User: Which surface of the target, Exosporium leader peptide from Bacillales, does this 63-residue minibinder cover?

Target: MPIQLLDMRLSVHMPMRASDSEPIDISEPLLIGDIGLQTIPALGTVNVTDVRVWLSGTVSLLRPATTEAAPSSMTLLIERDGSGTPGSGTIIYEQLVDPGNLSFNMFPISLTAGDTPPATVVNQGLIRYTLYIVSPGENSLLLSGPVSFSGIAVAGSG

Starting binder: GRIAVVRPMENERGGRRFSLLSITPADIDPDDPEAIERHVAELDAREAALGNWRVLSTAVYEV

Structure prediction before any mutation:
């Protein structure tokens, strides 16, 4: 069975340049990516048990020059079939980021994640993935574009 | 697939706006406008059922 592209979804939460948006405080959990991936072409086929999802994103952080506070760690979290709040879906990716040794005012974080959703999830026809940045409390780092989150769903054995 | 449905979309959550682009291939005859219309309607129905994604436009390309 050839590999079948089911859907590709690109999303931009913050524009490609920090100057196009105001920096955002991350001391409270933030929804920073929200995509759906259609699985309709696999429905009613043997491929419902053989769907693979590739997710990628960029999260850009700014350390303000005017702050003396040390930056805190944070978690990048991806959930499947959540409602837009951390804890509302199935965790499929969890990455701790510790900024403690960074000497730069700006630092990008890239992520790549995969998911192999079960047939019951695939049979929904659309799978939602949400990306969050979660700080354990006050954090001197700010979210300051670019921020993007993208996915590709494929089916079939390769 | 014989067509690709391309839809720029947007979503607003928690005071934030997300810009999205969806590219969905399908094995549908590009010369069958009724089949294309039914397929796009099904895609849009699934989007509406899951959230606030608003389709801004729809383009269909032969592939």
């Amino acid at each position: 069975m050839p590999i079948q592209l089911l859907d590709m979804r690109l999303s931009v939460h913050m524009p490609m340049r920090a100057s196009d948006s105001e920096p955002i405080d991350i001391s409270e959990p933030l929804l920073i990516g929200d995509i759906g991936l259609q699985t309709i072409p696999a429905l009613g086929t043997v491929n419902v048990t053989d769907v693979r999802v590739w997710l990628s994103g960029t999260v850009s952080l700014l350390r303000p020059a005017t702050t003396e506070a040390a930056p805190s760690s944070m978690t990048l979290l991806i959930e499947r079939d959540g409602s837009g709040t951390p804890g509302s879906g199935t965790i499929i990716y969890e990455q701790l980021v510790d900024p403690g040794n960074l000497s730069f005012n700006m630092f990008p974080i890239s992520l790549t994640a995969g998911d192999t959703p079960p047939a019951t999830v695939v049979n929904q026809g659309l799978i939602r993935y949400t990306l969050y940045i979660v700080s354990p409390g006050e954090n001197s780092l700010l979210l300051s574009g670019p921020v993007s989150f993208s996915g590709i769903a494929v089916a079939g054995s390769g | 697939g014989r067509i690709a449905v391309v839809r720029p979309m947007e979503n607003e959550r928690g005071g934030r706006r997300f810009s999205l682009l969806s590219i969905t291939p399908a094995d549908i005859d590009p010369d069958d406008p009724e089949a294309i219309e039914r397929h796009v309607a099904e895609l849009d129905a699934r989007e509406a059922a899951l959230g606030n994604w608003r389709v801004l436009s729809t383009a269909v390309y032969e592939v």

Expert: It covers an exposed strand and the neighbouring sheet surface. The binder's second strand pairs with that strand, while its helix and other strands add side-chain contacts. All structures, and all verdicts on whether binding rises, falls or holds, are computed rather than measured.

User: Do the binder mutations Ser19Thr, Leu50Arg and Trp53Phe improve binding, or are they a liability?

Expert: They are a large predicted liability. Originally, Ser19 pairs with target Val12, Leu50 touches target Leu126, and Trp53 hydrogen-bonds to the target's Asp34 backbone. Phenylalanine cannot donate that bond, but the variant has no reliable pose to confirm a cause.

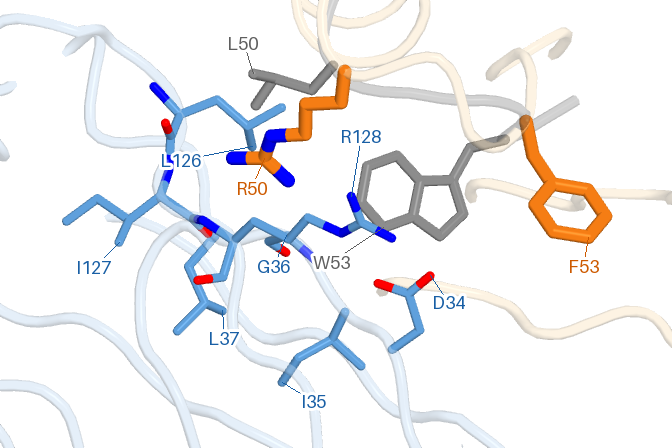
Trp53Phe and Leu50Arg overlaid on the earlier pose, with old side chains gray, new ones orange, and target residues including Asp34 and Leu126 blue. Here and below, any dashes link polar atoms that lie close in one sampled model; some don't hold up in repeat predictions, and the text doesn't count them.

User: Is the effect of Phe18Tyr, Ile23Arg and Trp53Phe on affinity positive, negative, or null?

Expert: Strongly negative in the prediction, with no dependable placement. Phe18 originally lies against target Leu31 and Ile32, and Ile23 against target Met8. Polar groups may suit these greasy patches poorly, though Trp53Phe could also contribute.

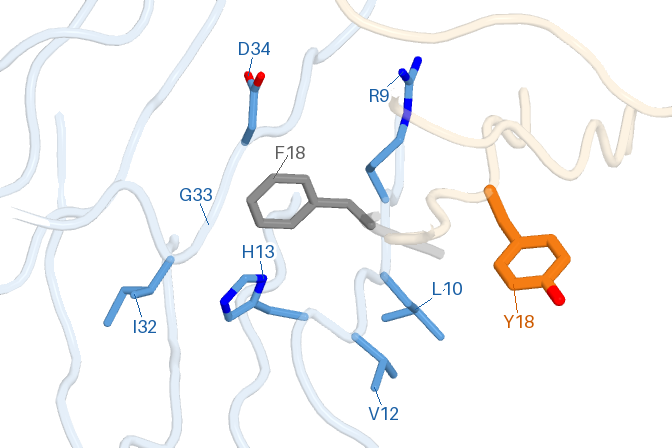
Phe18Tyr overlaid on the earlier pose, near target His13 and Ile32.

User: Say whether Phe18Trp, Leu21Val and Glu47Leu hurt or help.

Expert: They hurt predicted binding badly, leaving the pose uncertain. Leucine cannot keep Glu47's salt bridge to target Arg9 or its hydrogen bond to target Gln38. The two second-strand mutations may also disturb the fit.

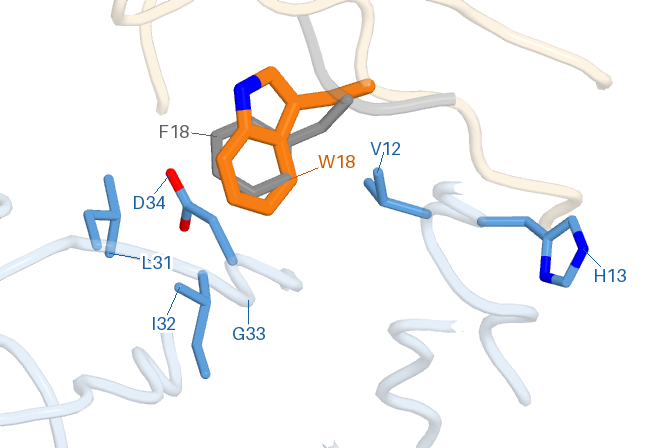
Phe18Trp beside target His13, Leu31 and Ile32.

User: How do Arg13Asp, Ser19Tyr and Glu42Phe alter the interaction?

Expert: The predicted interaction is diminished, and the new contacts are unclear. On the first strand, Arg13 forms a salt bridge with target Asp34, which aspartate might repel. Ser19 and Glu42, beside target Val12 and Ile40, change too, so the cause is unresolved.

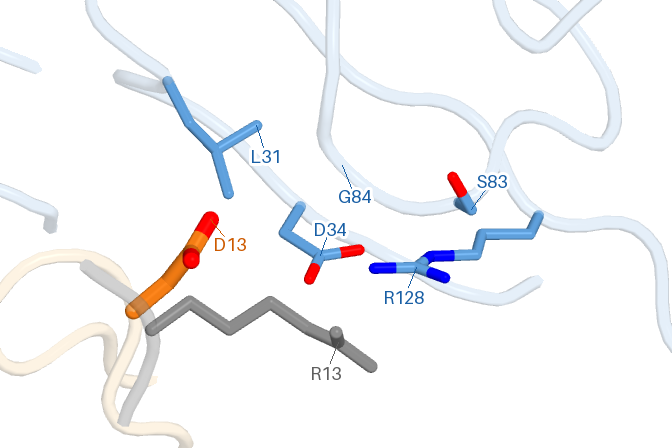
Arg13Asp overlaid on the earlier pose, near target Asp34 and Arg128.

User: Are Arg13Leu, Ser19Thr and Leu21Pro an improvement or a liability?

Expert: A predicted liability, without a trustworthy pose. Leu21 pairs backbone to backbone with target Leu10. Proline lacks the amide hydrogen used in strand pairing, and Leu13 cannot form a salt bridge; either could matter.

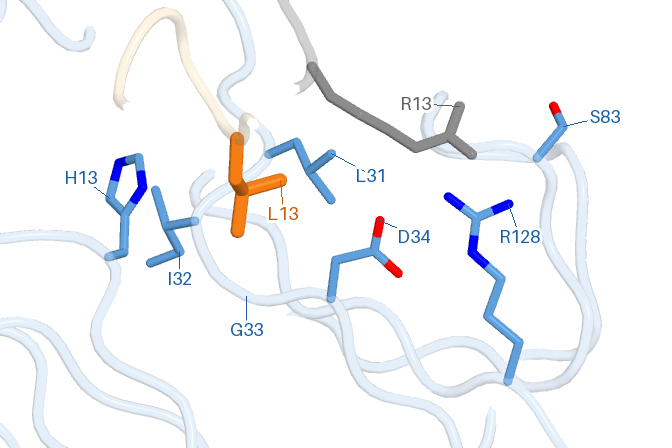
Arg13Leu overlaid on the earlier pose, near target Leu31 and Asp34.

User: Is the effect of Ile23Gly positive, negative, or null?

Expert: Negative for computed affinity. Ile23 meets target Met8 through both backbone and side chain. The variant cannot be placed reliably, but glycine removes the side chain and probably loosens the strand.

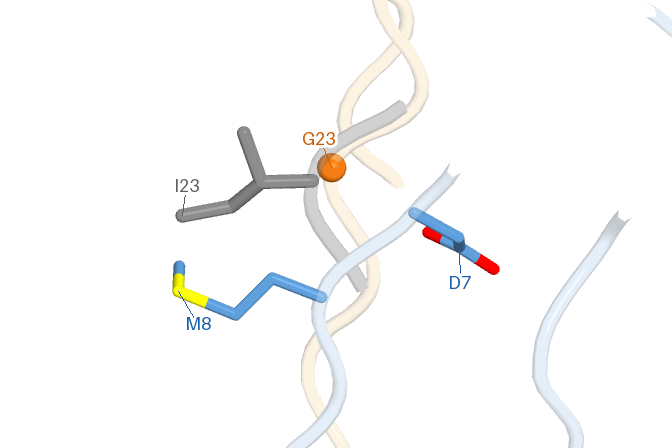
Ile23Gly beside target Asp7 and Met8.

User: Do Leu21Phe and Arg46Pro hurt or help?

Expert: They are expected to hurt greatly, and no clear arrangement emerges. From the helix, Arg46 rests against target Ile40 and Leu126 and hydrogen-bonds to the target's Gln124 backbone. Proline loses that reach and may kink the helix; Leu21Phe's share is unknown.

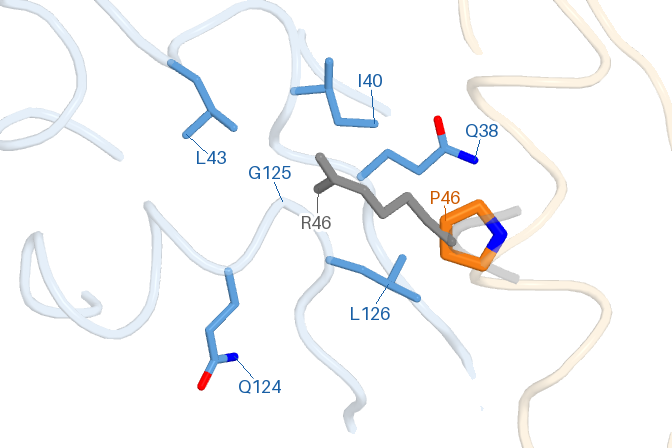
Arg46Pro near target Ile40, Gln124 and Leu126.

User: State how Pro25Tyr, Leu43Val and Leu50Gly alter the interaction.

Expert: The modelled interaction is greatly diminished, with no settled pose. The original residues touch target Leu5 and Leu6, Gln38, and Leu126, respectively. Valine and glycine favor helices less than leucine does, which may contribute.

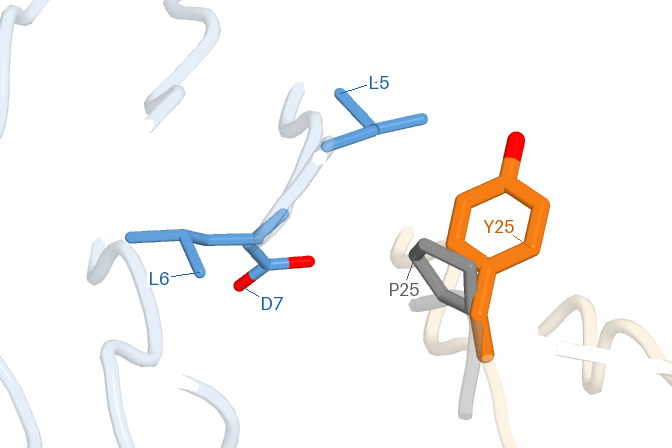
Pro25Tyr beside target Leu5, Leu6 and Asp7.

User: Do Arg16Glu and Glu47Tyr improve binding, or are they a liability?

Expert: They are a severe predicted liability. Arg16, against target His13 and Ile24, reverses charge, while position 47 loses the acid facing target Arg9. Losing that salt bridge is a plausible cause, although the variant's placement is uncertain.

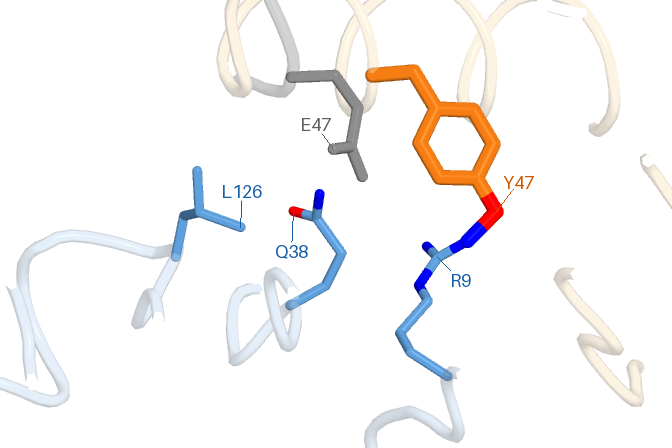
Glu47Tyr near target Arg9, Gln38 and Leu126.

User: Is Arg46Leu positive, negative, or null for affinity?

Expert: Negative, by prediction, with no reliable view of the contacts. Leucine suits a helix, so the loss suggests that arginine's length or its hydrogen bond to target Gln124 matters.

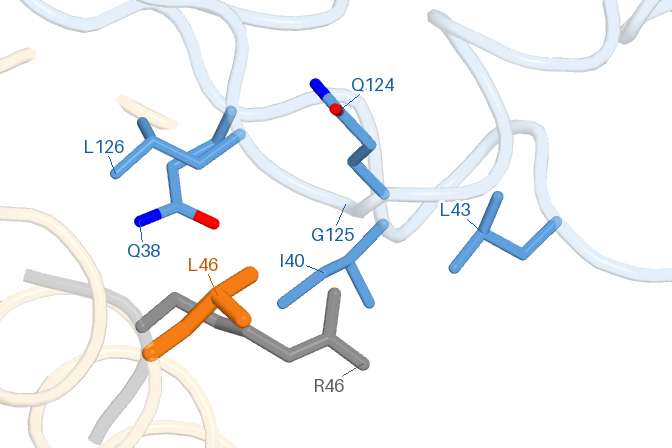
Arg46Leu near target Ile40, Gln124 and Leu126.

User: Say whether Met9Glu hurts or helps.

Expert: It hurts predicted binding. Met9, on the binder's first strand, lies against target Arg9. An acid looks complementary, yet yields no convincing pose; perhaps methionine's nonpolar contact is more useful here.

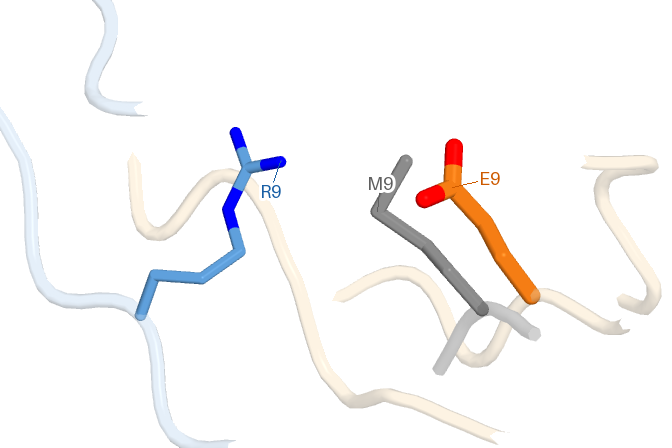
Met9Glu overlaid on the earlier pose, beside target Arg9.

User: How does Leu20Gln alter the interaction?

Expert: The predicted interaction is greatly enhanced. On the second strand, Leu20 touches target Arg9, Ser11 and Ile35. Glutamine keeps those contacts and adds hydrogen bonds to the target's Arg9 and Asp34 backbone, apparently satisfying polar groups that leucine only covers. This variant replaces the starting design as the current lead.

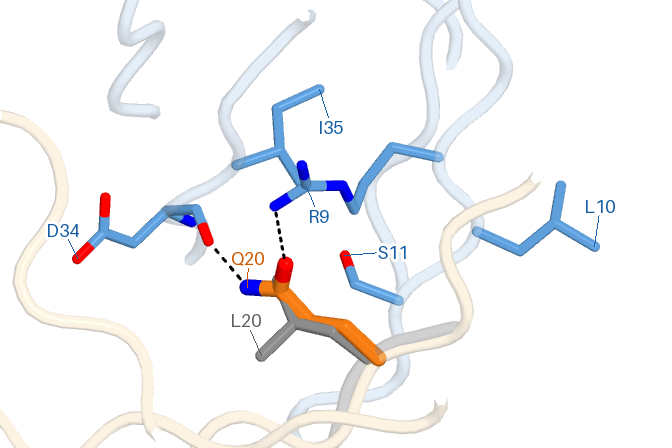
Leu20Gln among target Arg9, Ser11, Asp34 and Ile35.

User: Added to that lead, do Asn11Tyr, Glu47Asp and Leu50Gln improve binding, or are they a liability?

Expert: They improve predicted binding. Tyr11 keeps the hydrogen bond to target Asp34 and adds packing against it and target Leu31. Asp47 retains the links to target Arg9 and Gln38, and Gln50 still touches target Leu126. The added packing may outweigh losses that include binder Arg13's salt bridge, but no mutation is isolated. All three join the current lead.

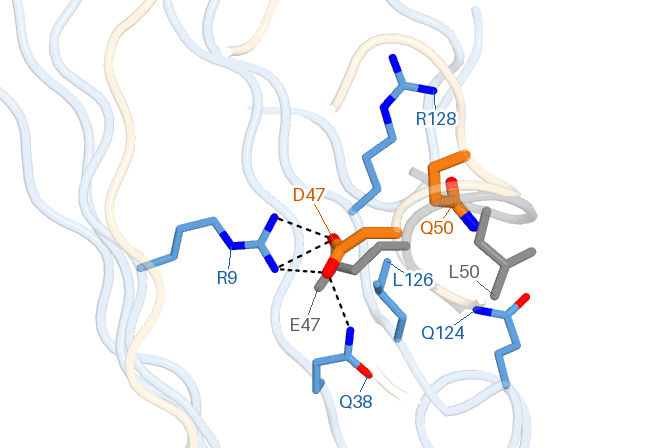
Glu47Asp and Leu50Gln near target Arg9, Gln38 and Leu126.

User: Is the effect of Arg17Pro and Gln50Leu positive, negative, or null?

Expert: Strongly negative for modelled affinity. Arg17 only grazes target His13, whereas Pro17 makes a backbone hydrogen bond to it, and Leu50 reaches target Arg128 as well as Leu126. Elsewhere, Gln20 loses its bond to target Ser11 and Trp53 leaves target Arg128. These mixed changes do not readily explain the drop.

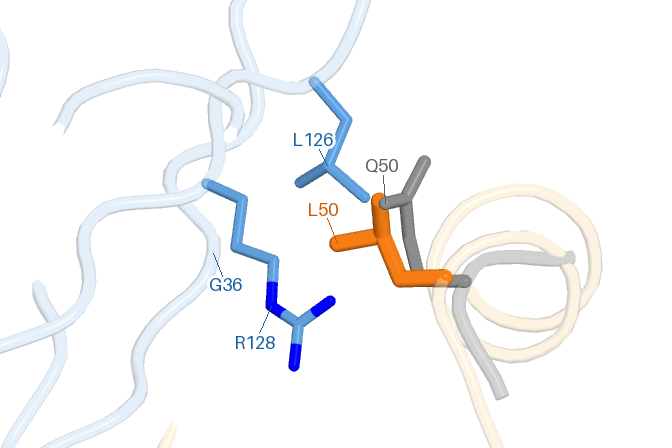
Gln50Leu beside target Leu126 and Arg128.

User: Do Arg13Leu and Arg46His hurt or help?

Expert: They are predicted to hurt substantially. The arginines hydrogen-bond to the target backbone at Ser83 and Gln124. Leu13 instead touches target Leu31, and His46 stays against target Ile40, but both bonds vanish. Shorter side chains probably cannot reach those partners.

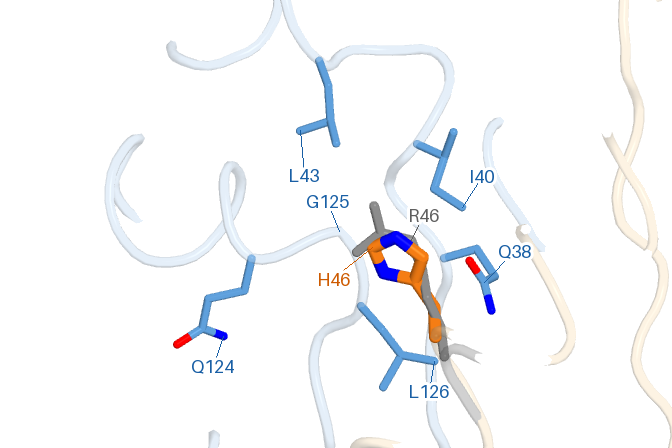
Arg46His near target Ile40, Gln124 and Leu126.

User: State how Arg16Lys, Gln20Ala and Ile23Asn alter the interaction.

Expert: It is sharply diminished in the prediction, with no credible pose. Alanine cannot make Gln20's hydrogen bonds to target Ser11 and Asp34. Arg16's bond to the target's Leu31 backbone and Ile23's strand pairing may also suffer.

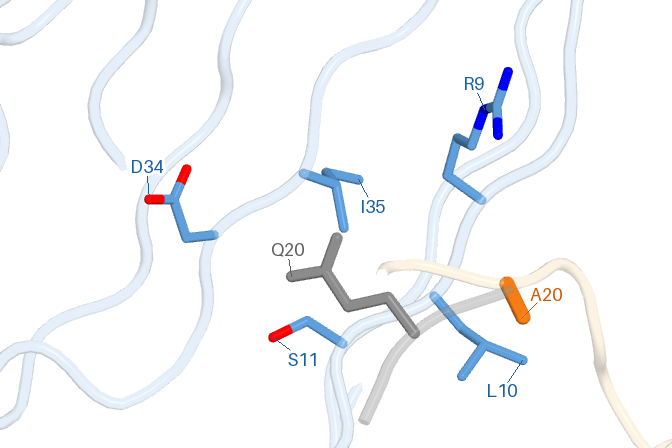
Gln20Ala among target Arg9, Ser11 and Asp34.

User: Does Tyr11His improve binding, or is it a liability?

Expert: It is a major predicted liability. Histidine keeps the hydrogen bond to target Asp34 but loses tyrosine's packing there and against target Leu31. Binder Arg13's salt bridge returns, while Gln20's bond to target Serra11 is lost. The larger ring seems to supply something a hydrogen bond alone cannot.

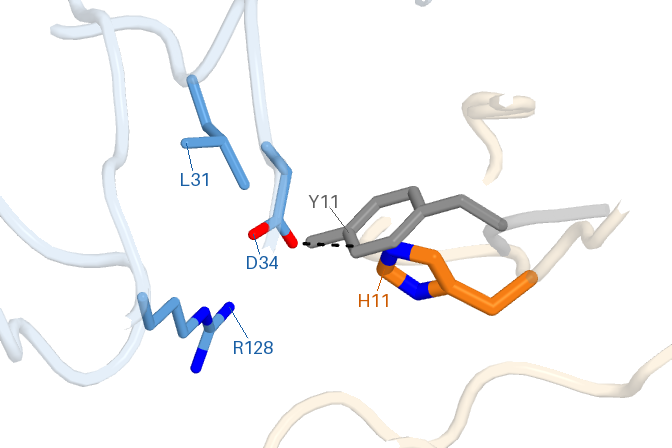
Tyr11His near target Leu31, Asp34 and Arg128.

User: Is the effect of Pro25Phe and His39Phe positive, negative, or null?

Expert: Positive for predicted affinity. Pro25 touches target Leu5; Phe25 also reaches target Met8 and pairs with the target's Leu6 backbone, plausibly through its newly available amide hydrogen. In the helix, His39 hardly meets target Ile40, whereas Phe39 rests against Ile40 and Pro41. Either mutation could drive the gain, and both enter the current lead.

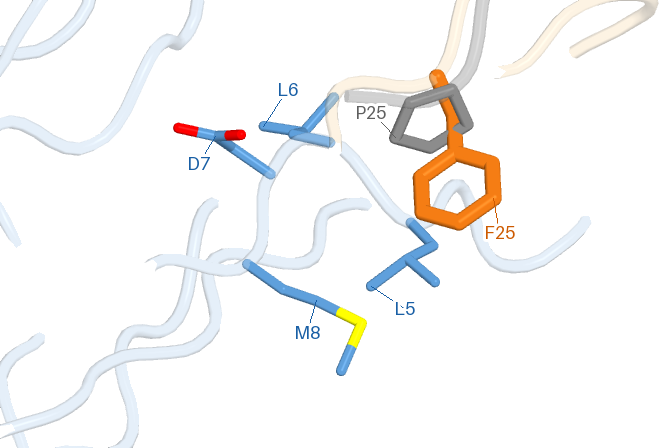
Pro25Phe beside target Leu5, Leu6 and Met8.

User: Say whether Arg16His, Gln20Val and Ile23Met hurt or help.

Expert: They hurt computed binding heavily. His16 still touches target His13 but loses the hydrogen bonds to it and target Leu31. Val20 stays against target Arg9 and Ser11 without glutamine's hydrogen bonds, while Met23 preserves the pairing with target Met8. The lost polar contacts are the likeliest explanation.

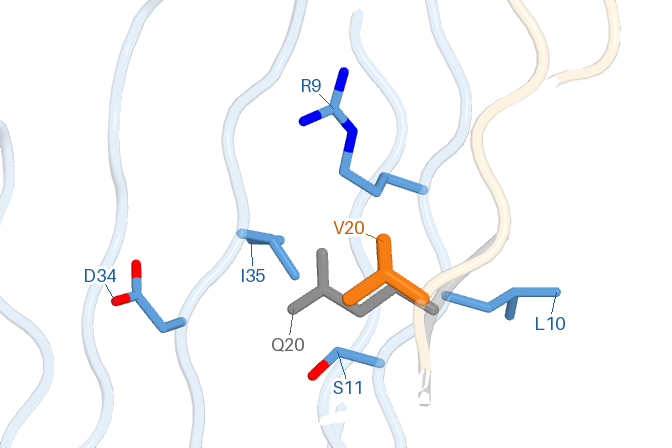
Gln20Val among target Arg9, Ser11 and Asp34.

User: Which design comes out best overall?

Expert: The current lead, carrying Asn11Tyr, Leu20Gln, Pro25Phe, His39Phe, Glu47Asp and Leu50Gln. It is predicted to bind far better than the start, with a confidently modelled interface.

Sequence: GRIAVVRPMEYERGGRRFSQLSITFADIDPDDPEAIERFVAELDARDAAQGNWRVLSTAVYEV

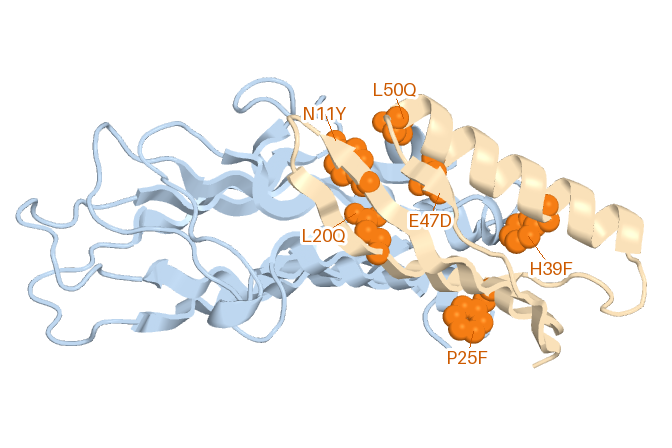
The final complex, with the target pale blue, the binder pale orange and the mutated side chains as orange spheres.

User: What does this target want from a binder?

Expert: The predictions favor an unbroken strand, with binder positions 19, 21, 23 and 25 pairing with target Val12, Leu10, Met8 and Leu6.

Single mutations give the clearest side-chain preferences: hydrogen-bonding glutamine at binder position 20, tyrosine at 11 against target Asp34, methionine over glutamate at 9, and arginine at 46 reaching target Gln124.

Combined mutations suggest phenylalanines at 25 and 39 for the nonpolar patches, an acid at 47 facing target Arg9, and arginines at 13 and 16 reaching the target backbone. Binder Phe18, Gln50 and Trp53 add packing, though their separate contributions are untested.

The predictions disfavor glycine at 23, histidine at 11 and leucine at 46. Less certainly, they argue against new prolines in the pairing strand or helix, and against side chains at 20 that cannot hydrogen-bond.